# Fitting a nanobody to a DUF4240 protein

The starting design is a 116-residue nanobody modelled against a mostly helical surface of its target, a DUF4240 domain-containing protein from Actinomycetes.

Target sequence: MLPTPEHEDRFWSLLEEAWAPQSKKTNKARRKLAERRPGKDVDVEDLEEAWEDVQEHLEAACAELTTEELTDLDRVVERKLYNLDRADLQEVTDGSDDGFLYARGFIVAMGRTYYEAAKAEPRLAVPDAEAEEMCYLFAHLNQNRFGTFPETNSGISRESCSNPTGWPTLTN

Starting nanobody: QLQLVESGGGLVQAGGSLRLSCTASGSTYKQGWFRQGPGKEREFVAYIYLSSGNTYYADSVKGRFTISRDNAKNTLYLQMNSLKSEDTAVYYCAAVPSPVWYIQVWGKGTRVTVSS

Numbering runs sequentially along each chain, without an antibody scheme. Binder Lys30, Tyr49, Ser52 and Asn54 meet the target's acidic Glu56 and Glu59, while binder Tyr102 and Gln104 reach another helix around target Asn144.

All structures and binding effects here come from building and assessing computer models, not from measurement. Each mutant alters the nanobody and is compared with the parent, the best design so far.

## Mutant 1

What happens with p.Tyr29Arg and p.Trp101Phe, given that Tyr29 only grazes target Gln55, Glu56 and Glu59, and Trp101 has no consistent contact?

Result: Predicted binding is much weaker, and the mutant cannot be placed reliably. The sparse original contacts do not explain the loss.

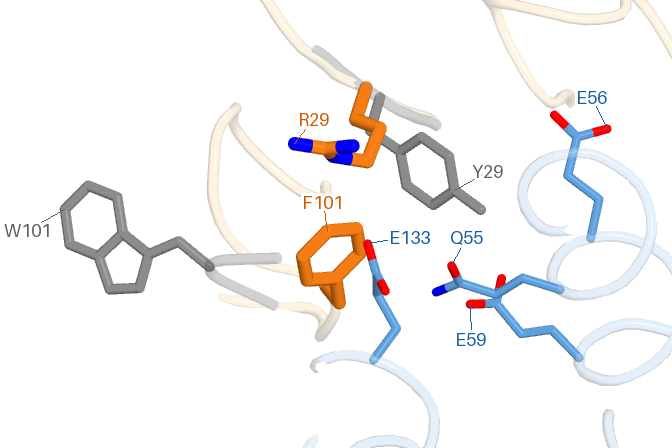
Mutations p.Tyr29Arg and p.Trp101Phe overlaid on the parent's pose, with old side chains gray, new ones orange, and target Gln55, Glu56, Glu59 and Glu133 blue. Only one of the repeated predictions is pictured each time, with dashes for its possible hydrogen bonds; some don't hold up in repeat predictions, and the text doesn't count them.

## Mutant 2

Binder Lys30 forms a salt bridge with target Glu59, and binder Tyr56 rests against target Ala60. How do p.Lys30Leu and p.Tyr56His fare?

Result: The mutant comes out far behind in the prediction, with no dependable pose. Leucine cannot form the salt bridge, though the smaller ring at 56 may also matter.

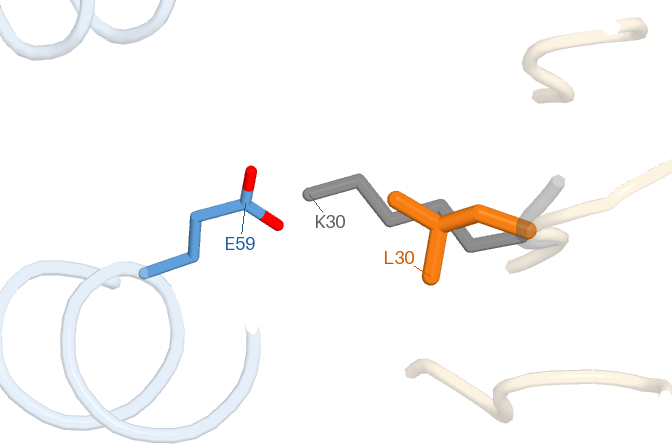
Mutation p.Lys30Leu overlaid on the parent's pose beside target Glu59.

## Mutant 3

What follows from p.Tyr49Trp and p.Ile103Val, where Tyr49 lies against target Glu56 and hydrogen-bonds to Glu59, and Ile103 brushes target Asn144?

Result: Predicted affinity is lower, and the placement is uncertain. Tryptophan is bulkier than tyrosine and lacks its hydroxyl, so it may fit these glutamates poorly.

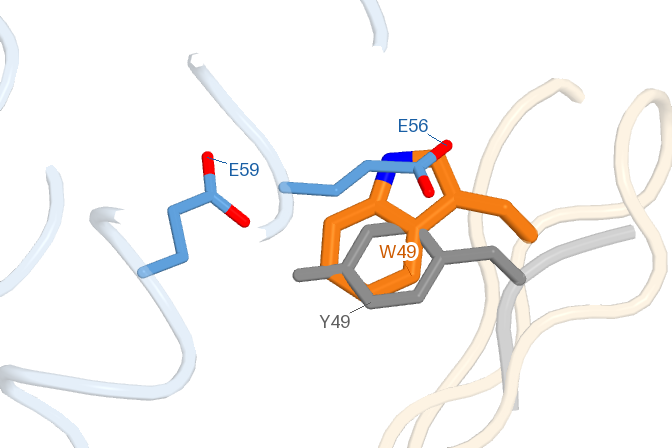
Mutation p.Tyr49Trp with target Glu56 and Glu59.

## Mutant 4

Mutation p.Tyr49Leu replaces the same partner of target Glu56 and Glu59, while p.Val96Leu changes a marginal contact with target Asn144. What is the effect?

Result: Predicted binding is far weaker, and no clear pose emerges. Losing both ring and hydroxyl at 49 is a plausible cause.

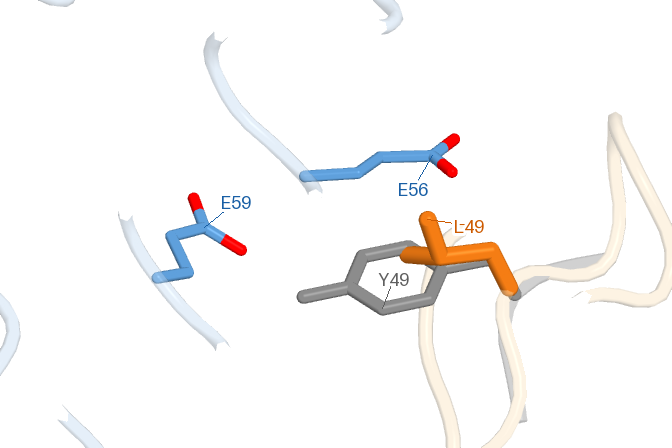
Mutation p.Tyr49Leu overlaid on the parent's pose near target Glu56 and Glu59.

## Mutant 5

What do p.Lys30Arg and p.Ile103Tyr do, replacing the lysine paired with target Glu59 and the isoleucine skimming target Asn144?

Result: This mutant comes out ahead in the prediction and becomes the parent. Arg30 keeps the salt bridge and adds a hydrogen bond to target Asn144, while Tyr103 meets target Gln143. Binder Tyr29, Tyr47 and Tyr102 gain packing against target Glu59, Ala63 and Gln143, respectively. Arginine's broad charged group may help by linking the two helices, although the mutations are not tested separately.

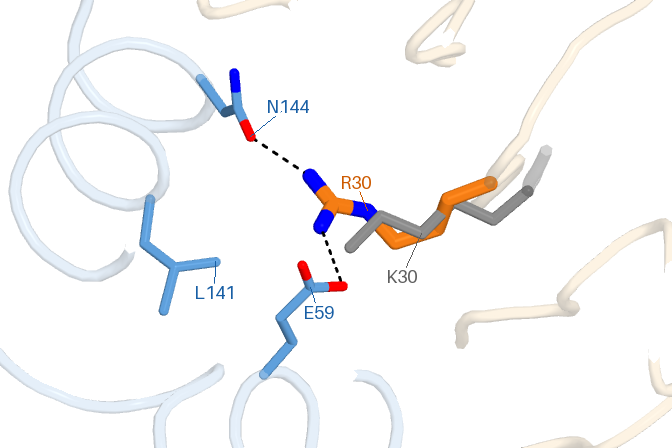
Mutation p.Lys30Arg with target Glu59, Leu141 and Asn144.

## Mutant 6

Binder Pro99 has a backbone hydrogen bond to target Gln55. Binder Tyr102 has one to target Asn144 and leans on His140 and Gln143. What comes of p.Pro99Tyr and p.Tyr102Trp?

Result: Predicted binding is much stronger, and both mutations are carried forward. Trp102 keeps the same contacts, while Tyr99 finds no steady partner. Binder Arg42, Tyr56 and Trp101 gain contacts with target Arg145, Glu56 and Glu133, respectively, and binder Val100 leaves target Glu132. Removing the rigid proline may let the loop settle differently.

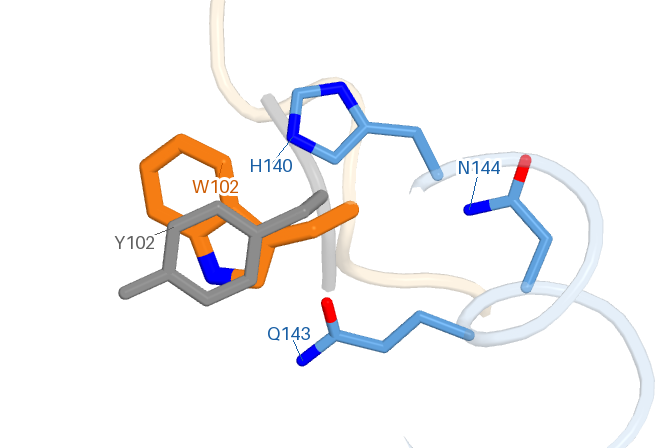
Mutation p.Tyr102Trp with target His140, Gln143 and Asn144.

## Mutant 7

How do p.Tyr49Asn and p.Ser52Asp compare, when Tyr49 lies across target Glu56 and Glu59, hydrogen-bonding to the latter, and Ser52 hydrogen-bonds to target Glu56?

Result: Predicted affinity is far lower, with no trustworthy pose. Asparagine probably cannot match tyrosine's reach, and aspartate may repel Glu56.

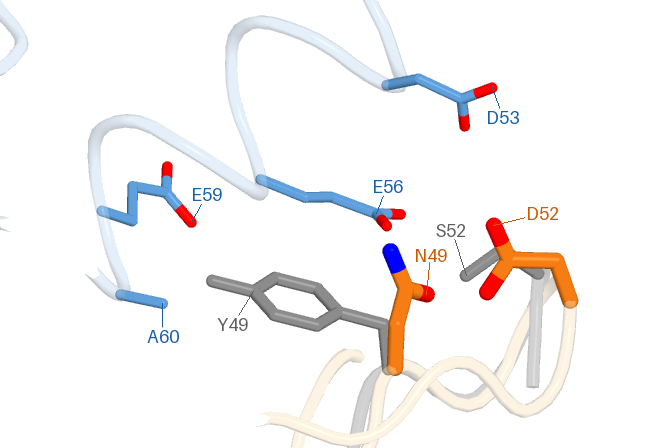
Mutations p.Tyr49Asn and p.Ser52Asp overlaid on the parent's pose near target Asp53, Glu56, Glu59 and Ala60.

## Mutant 8

Binder Tyr49 contacts target Glu56 and Glu59, while binder Trp101 touches target Glu133 and has a backbone hydrogen bond to Asn144. What about p.Tyr49Arg with p.Trp101Tyr?

Result: The pair falls far behind in the prediction, its placement unresolved. A complementary charge at 49 may not replace the ring's fit, though shrinking residue 101 could contribute.

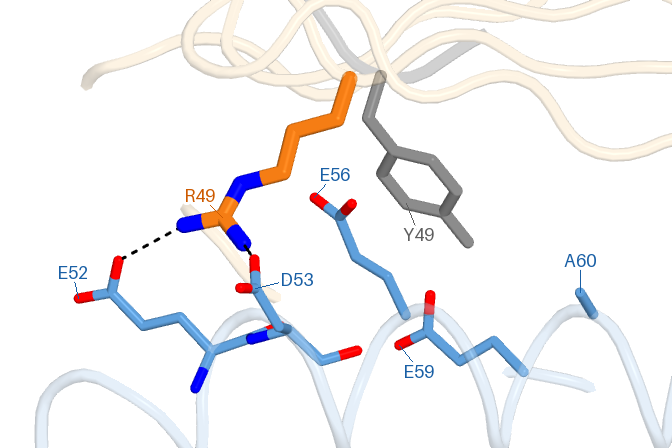
Mutation p.Tyr49Arg with target Glu52, Asp53, Glu56, Glu59 and Ala60.

## Mutant 9

What if p.Tyr49His changes the ring on target Glu56 and Glu59, and p.Trp102Thr replaces the one on target His140 and Gln143?

Result: Modelled binding is much weaker, and no convincing pose appears. Both replacements are smaller, so packing may suffer on both helices.

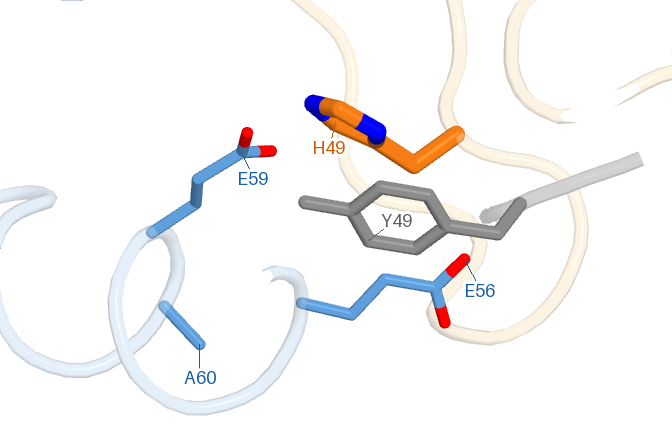
Mutation p.Tyr49His with target Glu56, Glu59 and Ala60.

## Mutant 10

Binder Trp102 contacts target His140, Gln143 and Asn144, while binder Tyr103 now only grazes Asn144. What happens when p.Trp102Tyr and p.Tyr103Ile restore the starting residues?

Result: Predicted affinity is about unchanged, and the parent stays. Both restored residues match their predecessors' contacts, though binder Gln104 loses its hydrogen bond to the target's Asn144 backbone. This suggests that Arg30 and Tyr99 together suffice for the earlier gains.

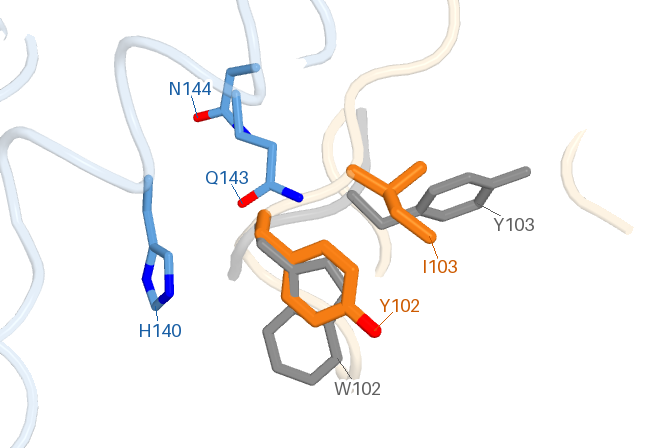
Mutations p.Trp102Tyr and p.Tyr103Ile with target His140, Gln143 and Asn144.

## Mutant 11

Binder Gln104 rests on target Asn144 and hydrogen-bonds to its backbone. How does p.Gln104Glu fare alongside p.Trp102Tyr, which swaps the ring on target His140 and Gln143?

Result: The prediction is roughly level, so neither mutation is kept. Tyr102 still packs against target Gln143, but not His140. Glu104 stays on target Asn144 and forms a salt bridge with target Arg145, which trades a hydrogen bond with binder Arg42 for one with binder Tyr47. Gains and losses may cancel.

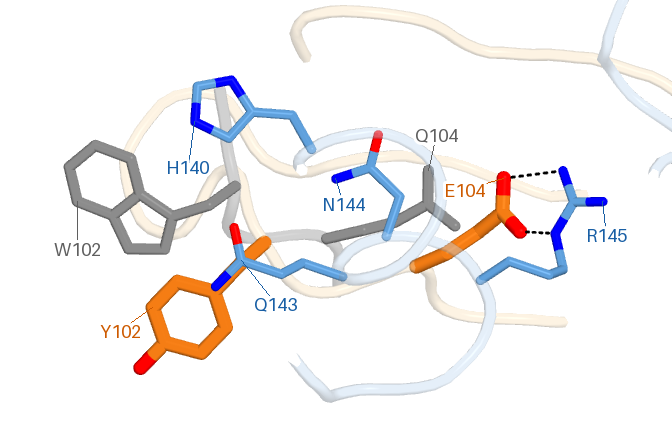
Mutations p.Trp102Tyr and p.Gln104Glu with target His140, Gln143, Asn144 and Arg145.

## Mutant 12

Binder Tyr49 and Asn54 hydrogen-bond to target Glu59 and Glu56, respectively. What do p.Tyr49Phe and p.Asn54Glu change?

Result: Predicted binding is far weaker. Phe49 retains the packing without the hydrogen bond, and Glu54 scarcely reaches target Glu56. Binder Tyr56 also loses Glu56 and binder Arg42 loses target Arg145, although binder Trp101 gains target Glu132. The missing hydroxyl, charge repulsion or both may be responsible.

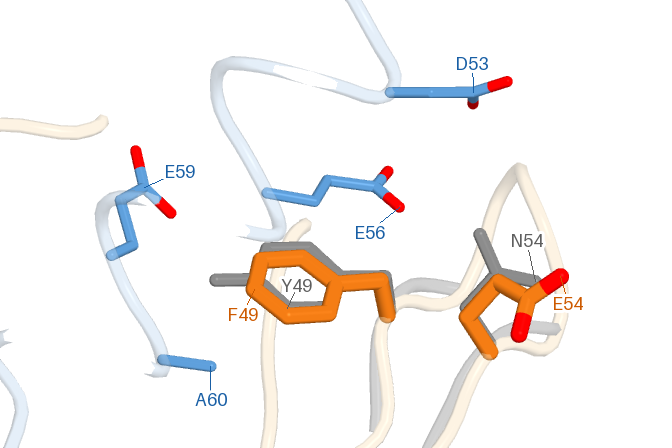
Mutations p.Tyr49Phe and p.Asn54Glu with target Asp53, Glu56, Glu59 and Ala60.

## Mutant 13

Binder Tyr29 now hydrogen-bonds to target Gln55 and Glu59 and packs against the latter, while binder Trp102 covers target His140 and Gln143. Where do p.Tyr29Arg and p.Trp102Tyr lead?

Result: The mutant comes out far behind in the prediction. Arg29 forms a salt bridge with target Glu59, but Tyr102 leaves target Gln143, and binder Arg30, Tyr47 and Tyr56 lose contacts. Since mutants 10 and 11 tolerate Tyr102, Arg29 is the likelier cause.

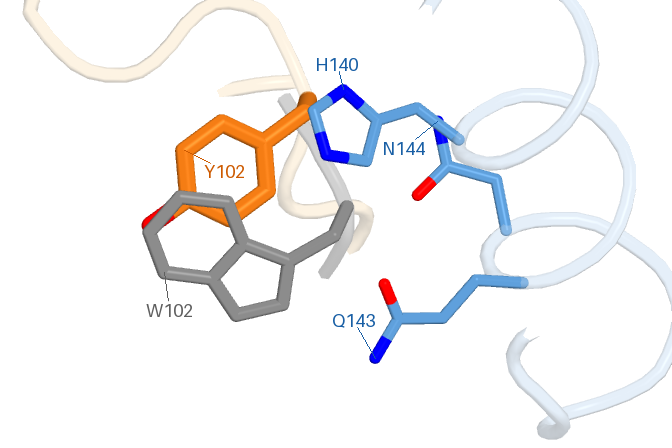
Mutation p.Trp102Tyr with target His140, Gln143 and Asn144.

## Mutant 14

What happens when p.Tyr29Arg replaces the partner of target Gln55 and Glu59, and p.Gln104Met replaces the glutamine bonded to target Asn144?

Result: Expected affinity is much lower, with no reliable placement. Losing the ring at 29 probably hurts, and methionine lacks glutamine's hydrogen-bonding amide.

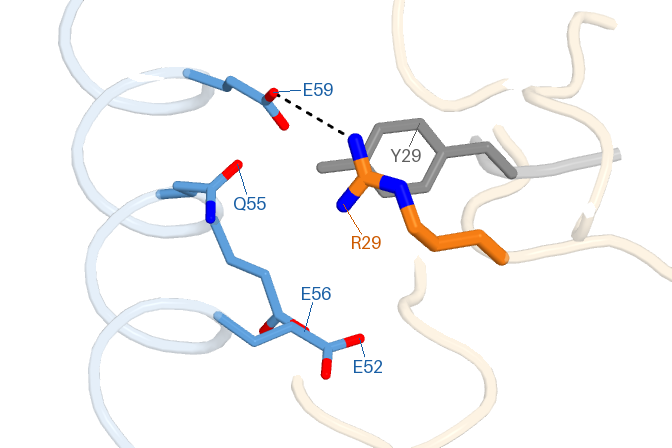
Mutation p.Tyr29Arg with target Glu52, Gln55, Glu56 and Glu59.

## Mutant 15

Binder Arg30 links target Glu59 and Asn144. Binder Tyr56 hydrogen-bonds to target Glu56 and lies against it, His57 and Ala60. How do p.Arg30Tyr and p.Tyr56Glu compare?

Result: Predicted binding is much weaker, and the pose is uncertain. Removing a positive charge and adding a negative one likely suits this acidic surface poorly.

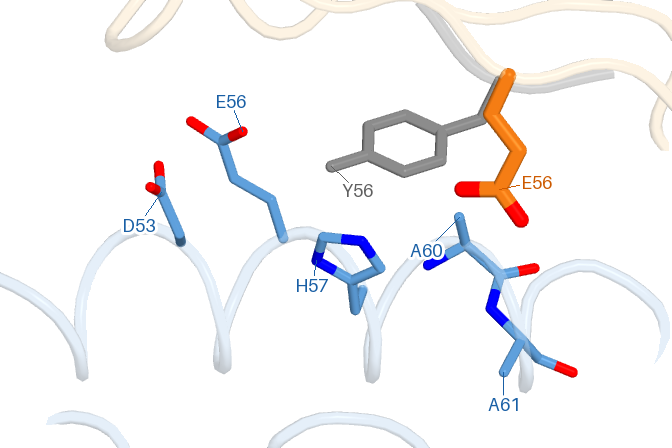
Mutation p.Tyr56Glu overlaid on the parent's pose near target Asp53, Glu56, His57 and Ala60.

## Mutant 16

What follows from p.Tyr29Arg and p.Arg30Lys, where both original residues engage target Glu59, and also reach target Gln55 and Asn144, respectively?

Result: Predicted affinity is far lower, with no settled pose. Lysine may give up the Asn144 link, and every mutant carrying Arg29 falls far behind, suggesting that tyrosine matters there.

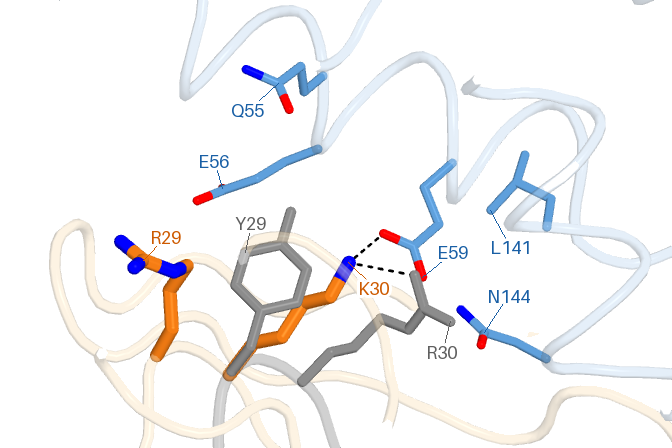
Mutations p.Tyr29Arg and p.Arg30Lys with target Gln55, Glu56, Glu59 and Asn144.

## What does this target want from a binder?

The best design is mutant 6, carrying p.Lys30Arg, p.Pro99Tyr, p.Tyr102Trp and p.Ile103Tyr. Its interface is confidently modelled, and its predicted binding is much stronger than the starting design's.

Final sequence: QLQLVESGGGLVQAGGSLRLSCTASGSTYRQGWFRQGPGKEREFVAYIYLSSGNTYYADSVKGRFTISRDNAKNTLYLQMNSLKSEDTAVYYCAAVPSYVWWYQVWGKGTRVTVSS

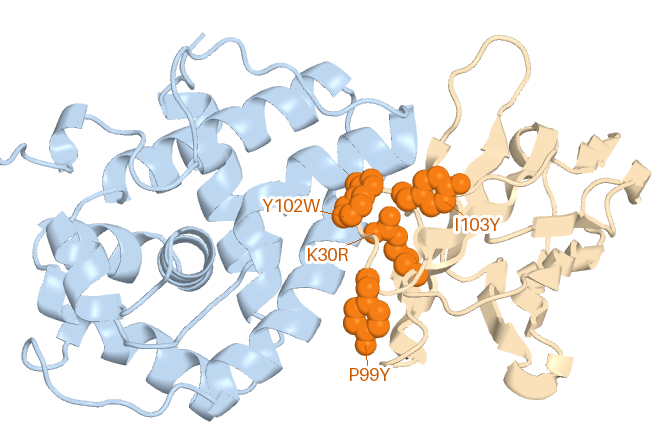
The final complex, with the target pale blue, the binder pale orange and side chains that differ from the start as orange spheres.

Along the target's Gln55 to Ala60 stretch, the predictions favor tyrosines at binder positions 29, 49 and 56, which both pack and hydrogen-bond, supported by neutral, polar Ser52 and Asn54. They also favor binder Arg30, spanning target Glu59 and Asn144.

Around the target's His140 to Arg145 stretch, they favor keeping binder Trp101 and an aromatic ring at 102, with isoleucine or tyrosine tolerated at 103 and glutamine or glutamate at 104. Binder Tyr99 may help indirectly, through loop shape.

The predictions disfavor replacing binder Tyr49, placing acids at 52, 54 or 56, and trading Tyr29 for arginine, even on this acidic surface. Because the mutations come in pairs, each single-position preference remains an inference.